# Changes to an antibody Fv against an XRE-family transcriptional regulator

The target was a Pseudomonadota transcriptional regulator with an XRE-family helix-turn-helix domain, or possibly one domain of that protein: MDLRTGFGLALRQVRTQKELTQEDFSNVSSRTYLSTLERGLKSPTIDKVDALADVLDVHPLTLLALAYSRTQGIKLTQLLANVLIEAEPFDG

The starting Fv: VH: QVQLVQSGAEVKKPGASVKVSCKASGYISEYSFSNWVRQAPGQGLEWMGEILLFLGATYYDEKFQGRVTMTRDTSISTAYMELSRLRSDDTAVYYCARPGRQDPTFLPYWGQGTTVTVSS VL: DIQMTQSPSFLSASVGDRVTITCRASQSVNNNLAWYQQKPEKAPKRLIYKASTLDSGVPSRFSGSGSGTEFTLTISSLQPEDFATYYCQQHYFDSSTFGQGTKLEIK

This is the structural model for those sequences.
């Protein structure tokens, strides 16, 4: 699975769990573009990820972490643990 | 240098419970998982589950779901595994194991093992 | 859950031989696979992680390959100290499974 597919799955999962439709994103994305993202056919910019996460009412890192979790086949808690271990020398 | 030191050997009767401890020394990451793996005499390795040390989240193999409980006490850098309703086929060496910094998933660090014997 | 099948279960070979051990997963685990060596009465030692990354301090005669459902551990020139039992381990999302093991004897 590539990262675009993982991001699309994560986006759809969070949107449907929050009981939002694609039309609820009309201020930040067309329905067609959102559908394209959910099908893994396009990569969003960092700014677009931030805007989508705002509509979903989650931190943009939550959306990205789910995307990588699905892409890599590792559970979310393991992914976040890996990030924290790697970030230790940069923290401060 | 990471070292994992487990509690000593135990002899138990069927129906009892056992609680094995695993103390980490050297580098200690609160963000790491502690894993438990057992090996019956002459048999292969069997993953039992893992616990995320800083949050306490647990993931058990379905074979042990309902009989195993994994806990930790981060103040003394110690993880615990408790197995209840013991049977003779739970006789095994029980290992704790932990990932390293380069790959936080798989297990470069292992305890010395704790032999648990279940006999009447 | 994901079943891991190792083959062969038992292997006899001579010093200098090329040895190949296989693991098959019942479903794709991407590259989420490790290989371990275990000698009698000792804890396992990790050799390879992420299917093909050699652990530090492990001799270069060891290599791993594969992804998805089929994985191979190769010892390119068997040495006397390689007498051991070898295990693969998958850890895909919430669960982990070891293969049943391959006992390698040196003739």
């Amino acid at each position: 699975m590539d990262l675009r597919t993982g991001f699309g799955l994560a986006l759809r999962q969070v949107r449907t769990q929050k009981e939002l439709t694609q039309e609820d994103f009309s201020n930040v994305s067309s329905r067609t573009y959102l559908s394209t993202l959910e099908r893994g056919l396009k990569s969003p910019t960092i700014d677009k990820v931030d805007a989508l996460a705002d509509v979903l009412d989650v931190h943009p890192l939550t959306l990205l972490a789910l995307a990588y979790s699905r892409t890599q086949g590792i559970k979310l808690t393991q992914l976040l643990a890996n990030v924290l271990i790697e970030a230790e020398p940069f923290d401060g | 240098q990471v070292q994992l030191v487990q509690s000593g050997a135990e002899v138990k009767k069927p129906g009892a419970s056992v609680k094995v401890s695993c103390k980490a020394s050297g580098y200690i990451s609160e963000y790491s998982f502690s894993n438990w793996v057992r090996q019956a005499p002459g048999q292969g390795l069997e993953w039992m589950g893992e616990i995320l040390l800083f949050l306490g989240a647990t993931y058990y193999d379905e074979k042990f779901q309902g009989r195993v409980t994994m806990t930790r006490d981060t103040s003394i850098s110690t993880a615990y595994m408790e197995l209840s309703r013991l049977r003779s086929d739970d006789t095994a060496v029980y290992y704790c194991a932990r990932p390293g910094r380069q790959d936080p998933t798989f297990l470069p660090y292992w305890g010395q093992g704790t032999t648990v014997t279940v006999s009447s | 859950d994901i079943q891991m099948t190792q083959s062969p279960s038992f292997l006899s070979a001579s010093v200098g031989d090329r040895v190949t051990i296989t693991c098959r997963a019942s479903q794709s685990v991407n590259n989420n696979l490790a290989w371990y060596q275990q000698k009698p009465e000792k804890a396992p030692k990790r050799l390879i992680y992420k299917a093909s990354t050699l652990d530090s301090g492990v001799p270069s005669r060891f290599s791993g390959s594969g992804s998805g459902t089929e994985f191979t551990l190769t010892i390119s020139s068997l040495q006397p100290e390689d007498f051991a039992t070898y295990y693969c381990q998958q850890h895909y999302f919430d669960s982990s499974t070891f293969g049943q093991g391959t006992k390698l004897e040196i003739k």

The site lay on two target helices near the C-terminus and the Gly73–Lys75 loop between them. The light chain met the loop and the residues just before it, while the heavy chain reached from target Lys75 to Glu88.

Numbering is sequential along each chain, and residues without a chain label belong to the target. All structures were modelled, so every effect on binding is a prediction rather than a measurement. Each mutant was made from the best design at that point, called the parent.

## Heavy-chain Gln105 and light-chain Lys91

The first mutant had glutamine in place of heavy-chain Thr105, which grazed Gln78, and lysine in place of light-chain His91, which hydrogen-bonded to Lys75. Tighter binding was computed, and it became the parent.

The glutamine packed against Ile74, and the new lysine hydrogen-bonded to Gln78. These gains may have outweighed a positive charge near Lys75 and the loss of that residue's hydrogen bonds with light-chain His91 and the light-chain Phe93 backbone.

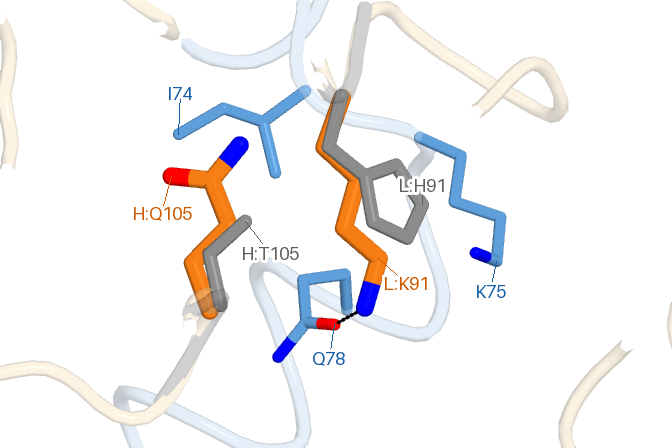
Light-chain Lys91 and heavy-chain Gln105 (orange) are shown with the old side chains (gray) and target Ile74, Lys75 and Gln78 (blue). The close-ups each come from a single predicted structure, whose polar contacts are dashed; some don't hold up in repeat predictions, and the text doesn't count them.

## Heavy-chain Arg105 and light-chain Leu93

Arginine went in place of heavy-chain Gln105, which touched Ile74, and leucine in place of light-chain Phe93, which covered Ser69, Arg70, Gly73 and Ile74. The pair was predicted to be detrimental to binding.

The arginine still reached Ile74, while the leucine kept only the packing and backbone hydrogen bond with Gly73. Either change could have been responsible.

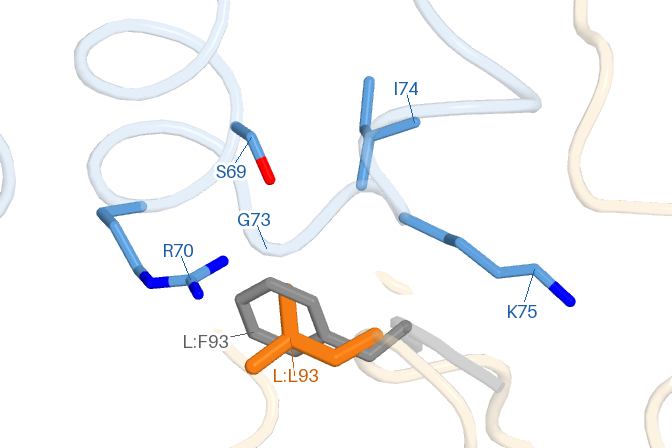
Leucine in place of light-chain Phe93 is shown with target Ser69, Arg70 and Gly73–Lys75.

## Heavy-chain His31 and light-chain Tyr93

This mutant carried histidine in place of heavy-chain Tyr31, which lay against Leu84 and Glu88, and tyrosine in place of light-chain Phe93 at the target loop. It was modelled as a weaker binder than the parent.

The histidine touched only Leu84, and the new tyrosine traded Ser69 and Arg70 for Lys75. Lost packing against Glu88 was one plausible cause.

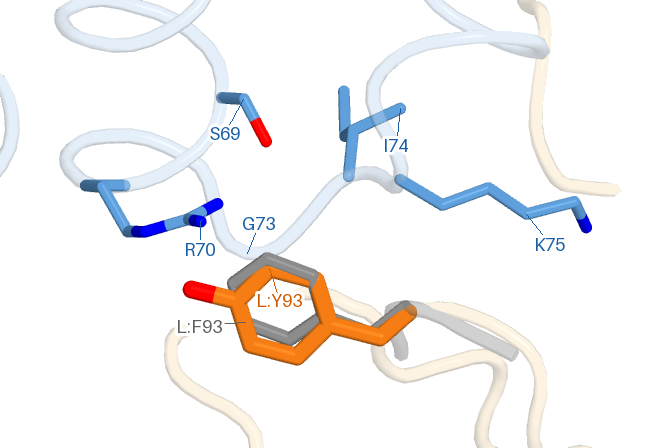
Tyrosine in place of light-chain Phe93 appears with target Ser69, Arg70 and Gly73–Lys75.

## Heavy-chain Leu108, light-chain Leu30 and Gly93

Leucine went in place of heavy-chain Pro108, which had no lasting target contact, and of light-chain Asn30, which hydrogen-bonded to the Thr71 and Gln72 backbone. Glycine went in place of light-chain Phe93 at the loop. Computed binding tightened, and all three changes were carried forward.

Light-chain Leu30 packed against Gln72, and heavy-chain Leu108 stayed off the target. The glycine kept the backbone hydrogen bond to Gly73, suggesting that the ring was dispensable in this combination.

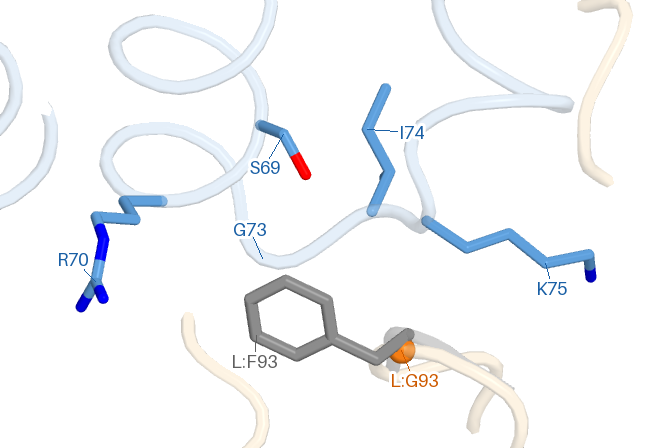
Glycine in place of light-chain Phe93 is drawn with target Ser69, Arg70 and Gly73–Lys75.

## Heavy-chain Asn29 and Leu31

Asparagine was put in place of heavy-chain Ser29, a hydrogen-bond partner of Glu88, and leucine in place of heavy-chain Tyr31, which now touched Leu84, Ile85 and Glu88. The predicted effect on binding was strongly detrimental.

The asparagine only brushed Ile85 and Glu88, and the leucine kept just the two hydrophobic neighbours. Both changes loosened the hold on Glu88, which probably explained the loss.

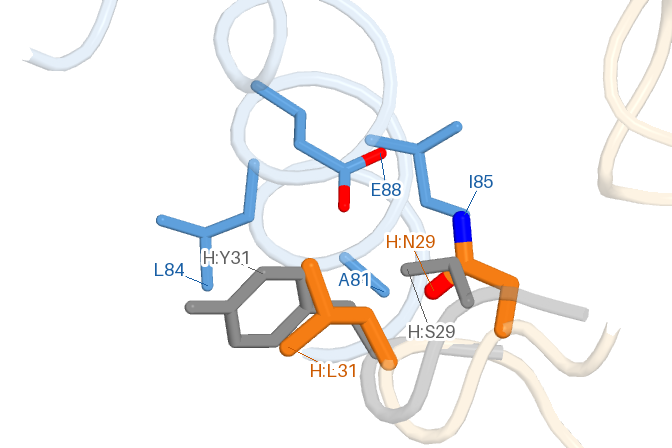
Heavy-chain Asn29 and Leu31 are shown with target Ala81, Leu84, Ile85 and Glu88.

## Heavy-chain Leu105 and light-chain Phe93

This mutant had leucine in place of heavy-chain Gln105, by then only skimming Ile74 and Gln78, and phenylalanine in place of light-chain Gly93, the backbone partner of Gly73. Predicted binding was about as strong as that of the parent, which was retained.

The leucine packed against Ile74 and Gln78, and the ring regained its former contacts. The extra packing apparently brought no net benefit.

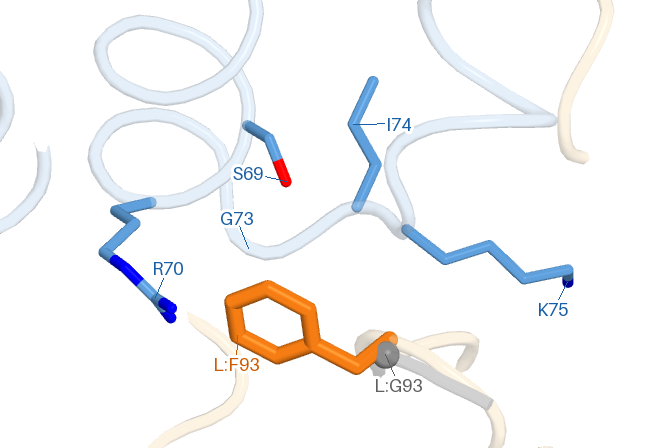
Phenylalanine in place of light-chain Gly93 appears with target Ser69, Arg70 and Gly73–Lys75.

## Heavy-chain Phe59 and light-chain Arg32

Phenylalanine went in place of heavy-chain Tyr59, which lay against Lys75 and Thr77 and hydrogen-bonded to the latter. Arginine went in place of light-chain Asn32, which bonded to the Gln72 backbone. Far weaker binding was computed.

No reliable pose emerged, so contacts could not explain the result. Losing the hydroxyl or crowding the interface with a long cation might have contributed.

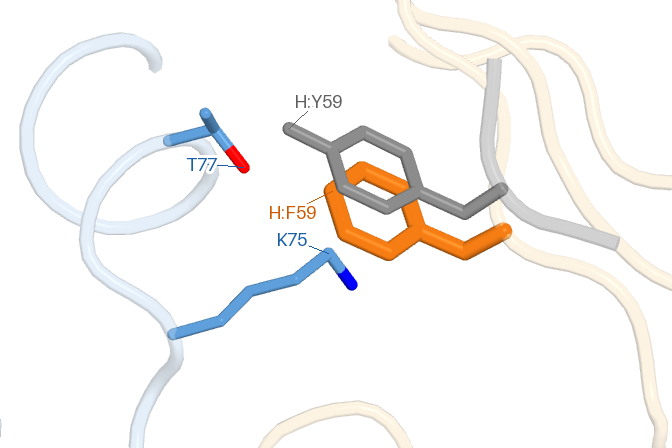
Phenylalanine in place of heavy-chain Tyr59 is shown with target Lys75 and Thr77.

## Heavy-chain Leu29 and light-chain Pro32

The changes were leucine in place of heavy-chain Ser29 and proline in place of light-chain Asn32, the hydrogen-bond partners of Glu88 and Gln72 respectively. Together they were predicted to be highly detrimental to binding.

The Fv could not be placed with confidence. Neither new side chain could form a hydrogen bond, a possible reason for the decline.

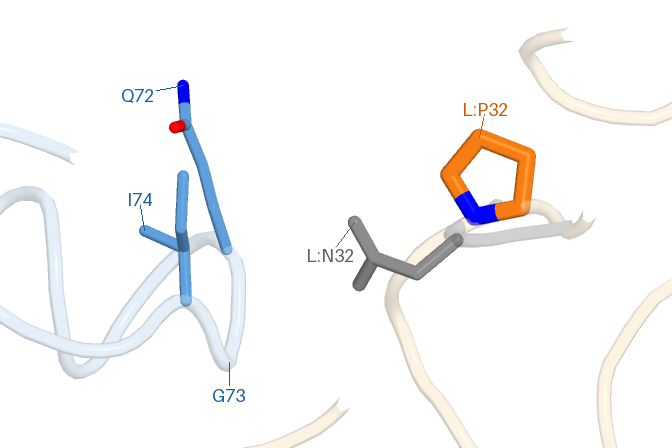
Proline in place of light-chain Asn32 is drawn with target Gln72, Gly73 and Ile74.

## Heavy-chain Leu33 and Thr105, light-chain Leu32

Leucine went in place of heavy-chain Phe33, which spanned Lys75, Thr77 and Gln78, and of light-chain Asn32, which bonded to Gln72. Threonine went in place of heavy-chain Gln105, which grazed Ile74 and Gln78. The mutant was expected to be a much weaker binder than the parent.

Its pose was uncertain, leaving the cause open. All three replacements of light-chain Asn32 had now fared badly, though always alongside other changes.

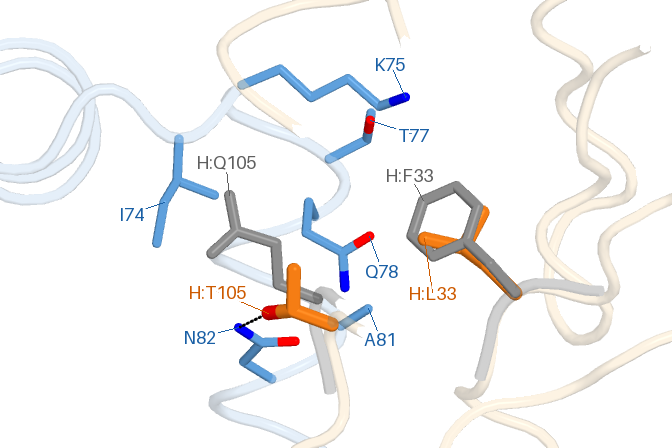
Heavy-chain Leu33 and Thr105 appear with target Ile74, Lys75, Thr77, Gln78, Ala81 and Asn82.

## Heavy-chain Lys57 and Glu102

This mutant had lysine in place of heavy-chain Ala57 and glutamate in place of heavy-chain Gln102, neither of which consistently touched the target. Computed binding was tighter, and it became the parent.

The lysine just reached Thr77, and the glutamate made no steady contact. Elsewhere, heavy-chain Leu52 settled against Thr77 and heavy-chain Gln105 against Gln78, so the benefit may have come indirectly, through the seating of the binder's loops.

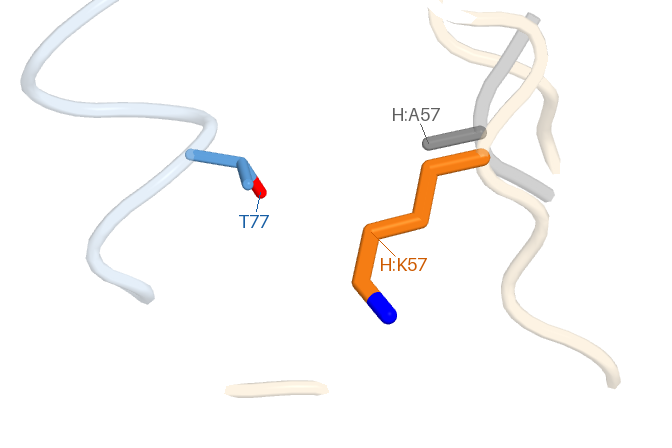
Lysine in place of heavy-chain Ala57 is shown with target Thr77.

## Heavy-chain Arg31 and Val33

Arginine went in place of heavy-chain Tyr31, which covered Leu84, Ile85 and Glu88, and valine in place of heavy-chain Phe33, which covered Lys75, Thr77 and Gln78. The pair was severely detrimental to predicted binding.

No dependable complex was obtained. Removing both rings may have taken away too much of the surface that rested on the target helix.

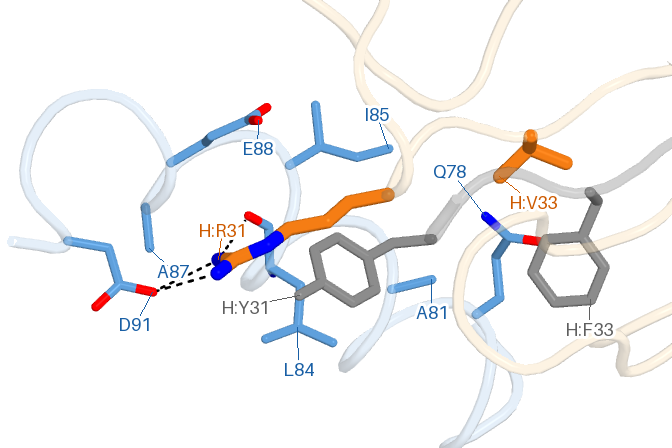
Heavy-chain Arg31 and Val33 are drawn with target residues including Gln78, Leu84, Ile85 and Glu88.

## Heavy-chain Leu33 and Thr52

Leucine was put in place of heavy-chain Phe33, over Lys75, Thr77 and Gln78, and threonine in place of heavy-chain Leu52, which also touched Thr77. The mutant was modelled as a far weaker binder than the parent.

The leucine merely brushed Gln78 and Ala81, the threonine scarcely met Thr77, and heavy-chain Tyr31 lost Ile85. The smaller side chains probably left the space around Thr77 underfilled.

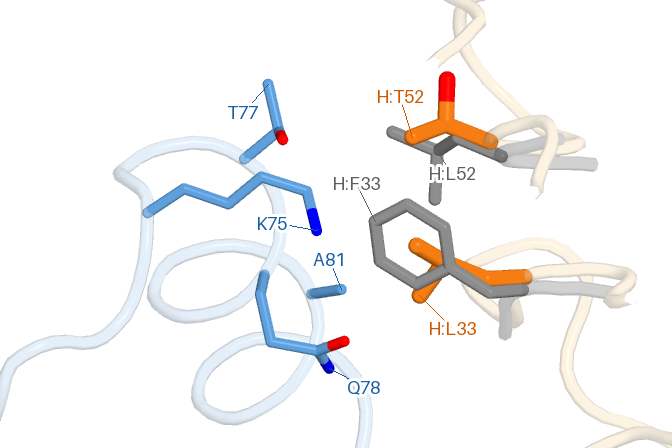
Heavy-chain Leu33 and Thr52 appear with target Lys75, Thr77, Gln78 and Ala81.

## Heavy-chain Arg31, Leu59 and Tyr101

Arginine went in place of heavy-chain Tyr31, over Leu84, Ile85 and Glu88, and leucine in place of heavy-chain Tyr59, over Lys75 and Thr77. Tyrosine went in place of heavy-chain Arg101, the salt-bridge partner of Glu88. Much weaker binding was computed.

The new arginine formed salt bridges with Glu88 and Asp91 and bonded to the Leu84 backbone. The leucine kept only Lys75, the tyrosine lay against Ile85, and heavy-chain Lys57 took over from heavy-chain Leu52 at Thr77. The new bonds apparently could not compensate for losing the original salt bridge and the Thr77 hydrogen bond.

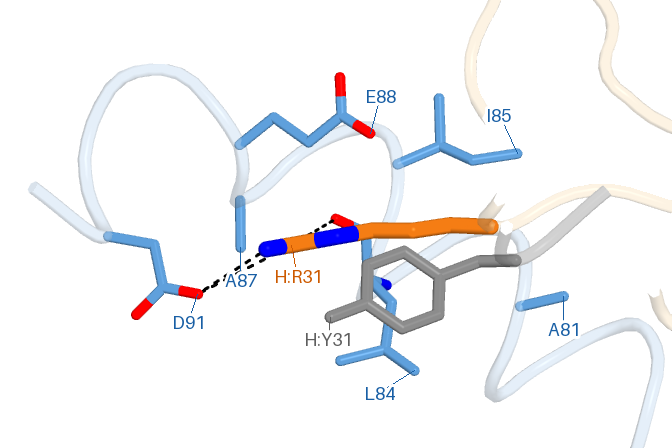
Arginine in place of heavy-chain Tyr31 is shown with target residues including Leu84, Glu88 and Asp91.

## Heavy-chain Trp31 and Lys101, light-chain Phe30

This mutant had tryptophan in place of heavy-chain Tyr31 and lysine in place of heavy-chain Arg101, both partners of Glu88, plus phenylalanine in place of light-chain Leu30, which touched Gln72. The set was predicted to be very detrimental to binding.

The pose was too uncertain to assign contacts. Since aromatic character and charge were preserved around Glu88, size or geometry at any of the three positions may have mattered.

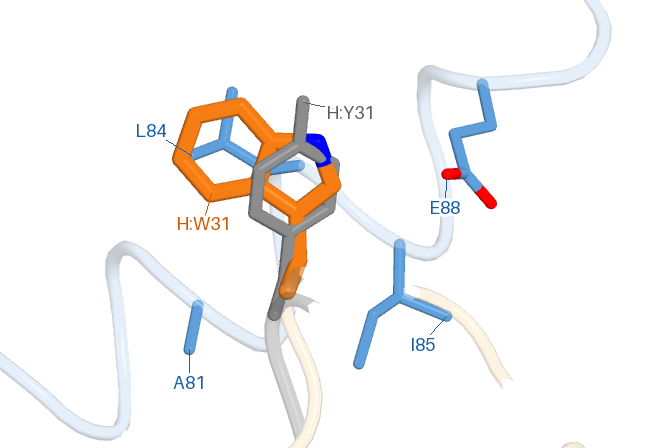
Tryptophan in place of heavy-chain Tyr31 appears with target Ala81, Leu84, Ile85 and Glu88.

## Heavy-chain Ile53 and Pro107, light-chain Asn96

Isoleucine went in place of heavy-chain Leu53, proline in place of heavy-chain Leu107, and asparagine in place of light-chain Ser96. None of the old residues had a persistent target contact. The mutant was predicted to bind about as well as the parent, which stayed.

The new residues also remained off the target, probably explaining the tolerance. Heavy-chain Lys57 replaced heavy-chain Leu52 against Thr77, and light-chain Lys91 regained a hydrogen bond to Gln78.

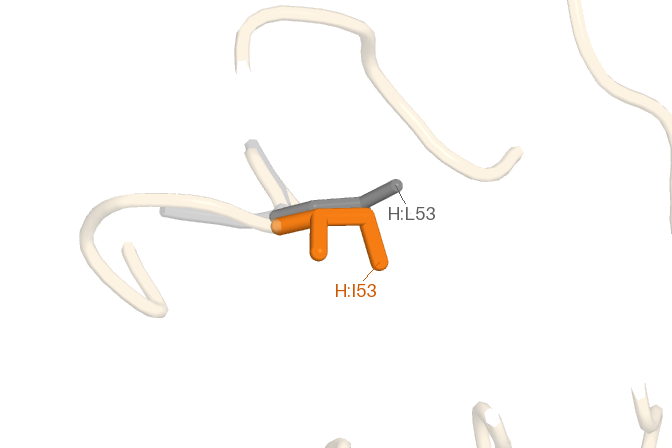
Isoleucine in place of heavy-chain Leu53 is shown, with no target residue near enough to draw.

## Heavy-chain Val31 and light-chain His91

Valine went in place of heavy-chain Tyr31, over Leu84, Ile85 and Glu88, and histidine in place of light-chain Lys91, which sat near the like-charged Lys75. Computed binding was weaker.

The histidine recovered its hydrogen bond to Lys75, but the valine reached only Leu84 and Ile85. Heavy-chain Ser29 lost its bond to Glu88, and heavy-chain Leu52 and Gln105 lost their packing. A looser hold on Glu88 was again a plausible cause, though the reversion may have contributed.

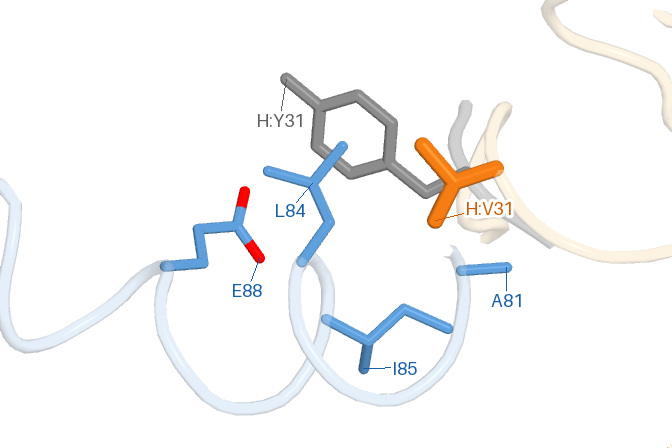
Valine in place of heavy-chain Tyr31 is drawn with target Ala81, Leu84, Ile85 and Glu88.

## Heavy-chain Arg30 and Leu105, light-chain Phe93

Arginine went in place of heavy-chain Glu30, which lacked a steady contact, leucine in place of heavy-chain Gln105, which touched Gln78, and phenylalanine in place of light-chain Gly93, which bonded to Gly73. The changes were roughly neutral for predicted binding and were not kept.

The arginine only grazed Glu88, while the leucine and phenylalanine again added packing around Ile74. Light-chain Asn32 gained a bond to the Gly73 backbone, but heavy-chain Leu52 lost Thr77 and heavy-chain Pro104 lost Ile85. Gains and losses may have cancelled.

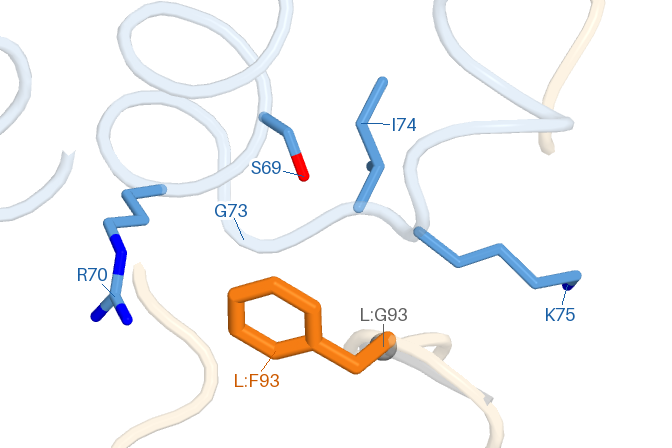
Phenylalanine in place of light-chain Gly93 is shown with target Ser69, Arg70 and Gly73–Lys75.

## The final design and what the target favoured

The best design carried heavy-chain Lys57, Glu102, Gln105 and Leu108 with light-chain Leu30, Lys91 and Gly93: VH: QVQLVQSGAEVKKPGASVKVSCKASGYISEYSFSNWVRQAPGQGLEWMGEILLFLGKTYYDEKFQGRVTMTRDTSISTAYMELSRLRSDDTAVYYCARPGREDPQFLLYWGQGTTVTVSS VL: DIQMTQSPSFLSASVGDRVTITCRASQSVLNNLAWYQQKPEKAPKRLIYKASTLDSGVPSRFSGSGSGTEFTLTISSLQPEDFATYYCQQKYGDSSTFGQGTKLEIK

It was predicted to bind far better than the starting Fv, with moderate confidence in the modelled interface.

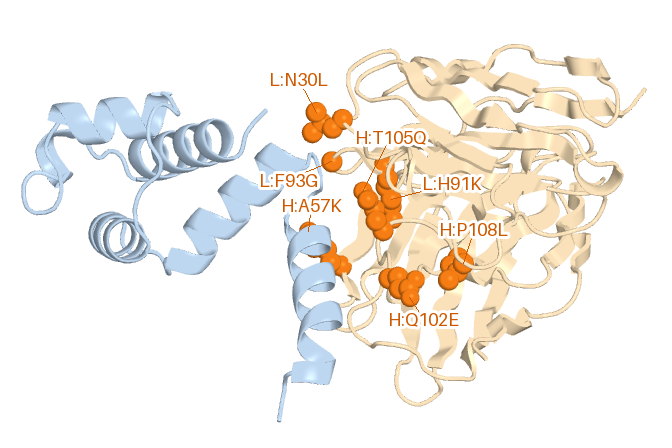
The final complex is shown with the target pale blue, the binder pale orange and the changed side chains as orange spheres.

Because changes always came in groups, preferences at single positions remained inferences. Around target Glu88, the predictions favoured hydrogen-bond donors at heavy-chain Tyr27 and Ser29, a salt bridge from heavy-chain Arg101, and the ring of heavy-chain Tyr31, which also covered Leu84 and Ile85. Around Lys75, Thr77 and Gln78, they favoured aromatic heavy-chain Phe33 and Tyr59 with hydrophobic heavy-chain Leu52. Heavy-chain Glu50, salt-bridged to Lys75, and heavy-chain Pro104, backbone-bonded to Gln78, were never varied.

At the target loop, the favoured arrangement had small, polar light-chain Asn32 bonded to the Gln72 backbone and light-chain Leu30 packed alongside. Glycine sufficed at light-chain position 93, and extra hydrophobic bulk there and at heavy-chain position 105 brought no predicted gain. The predictions argued against shrinking the heavy-chain aromatics, replacing light-chain Asn32 or exchanging the partners of Glu88, even for chemically similar residues.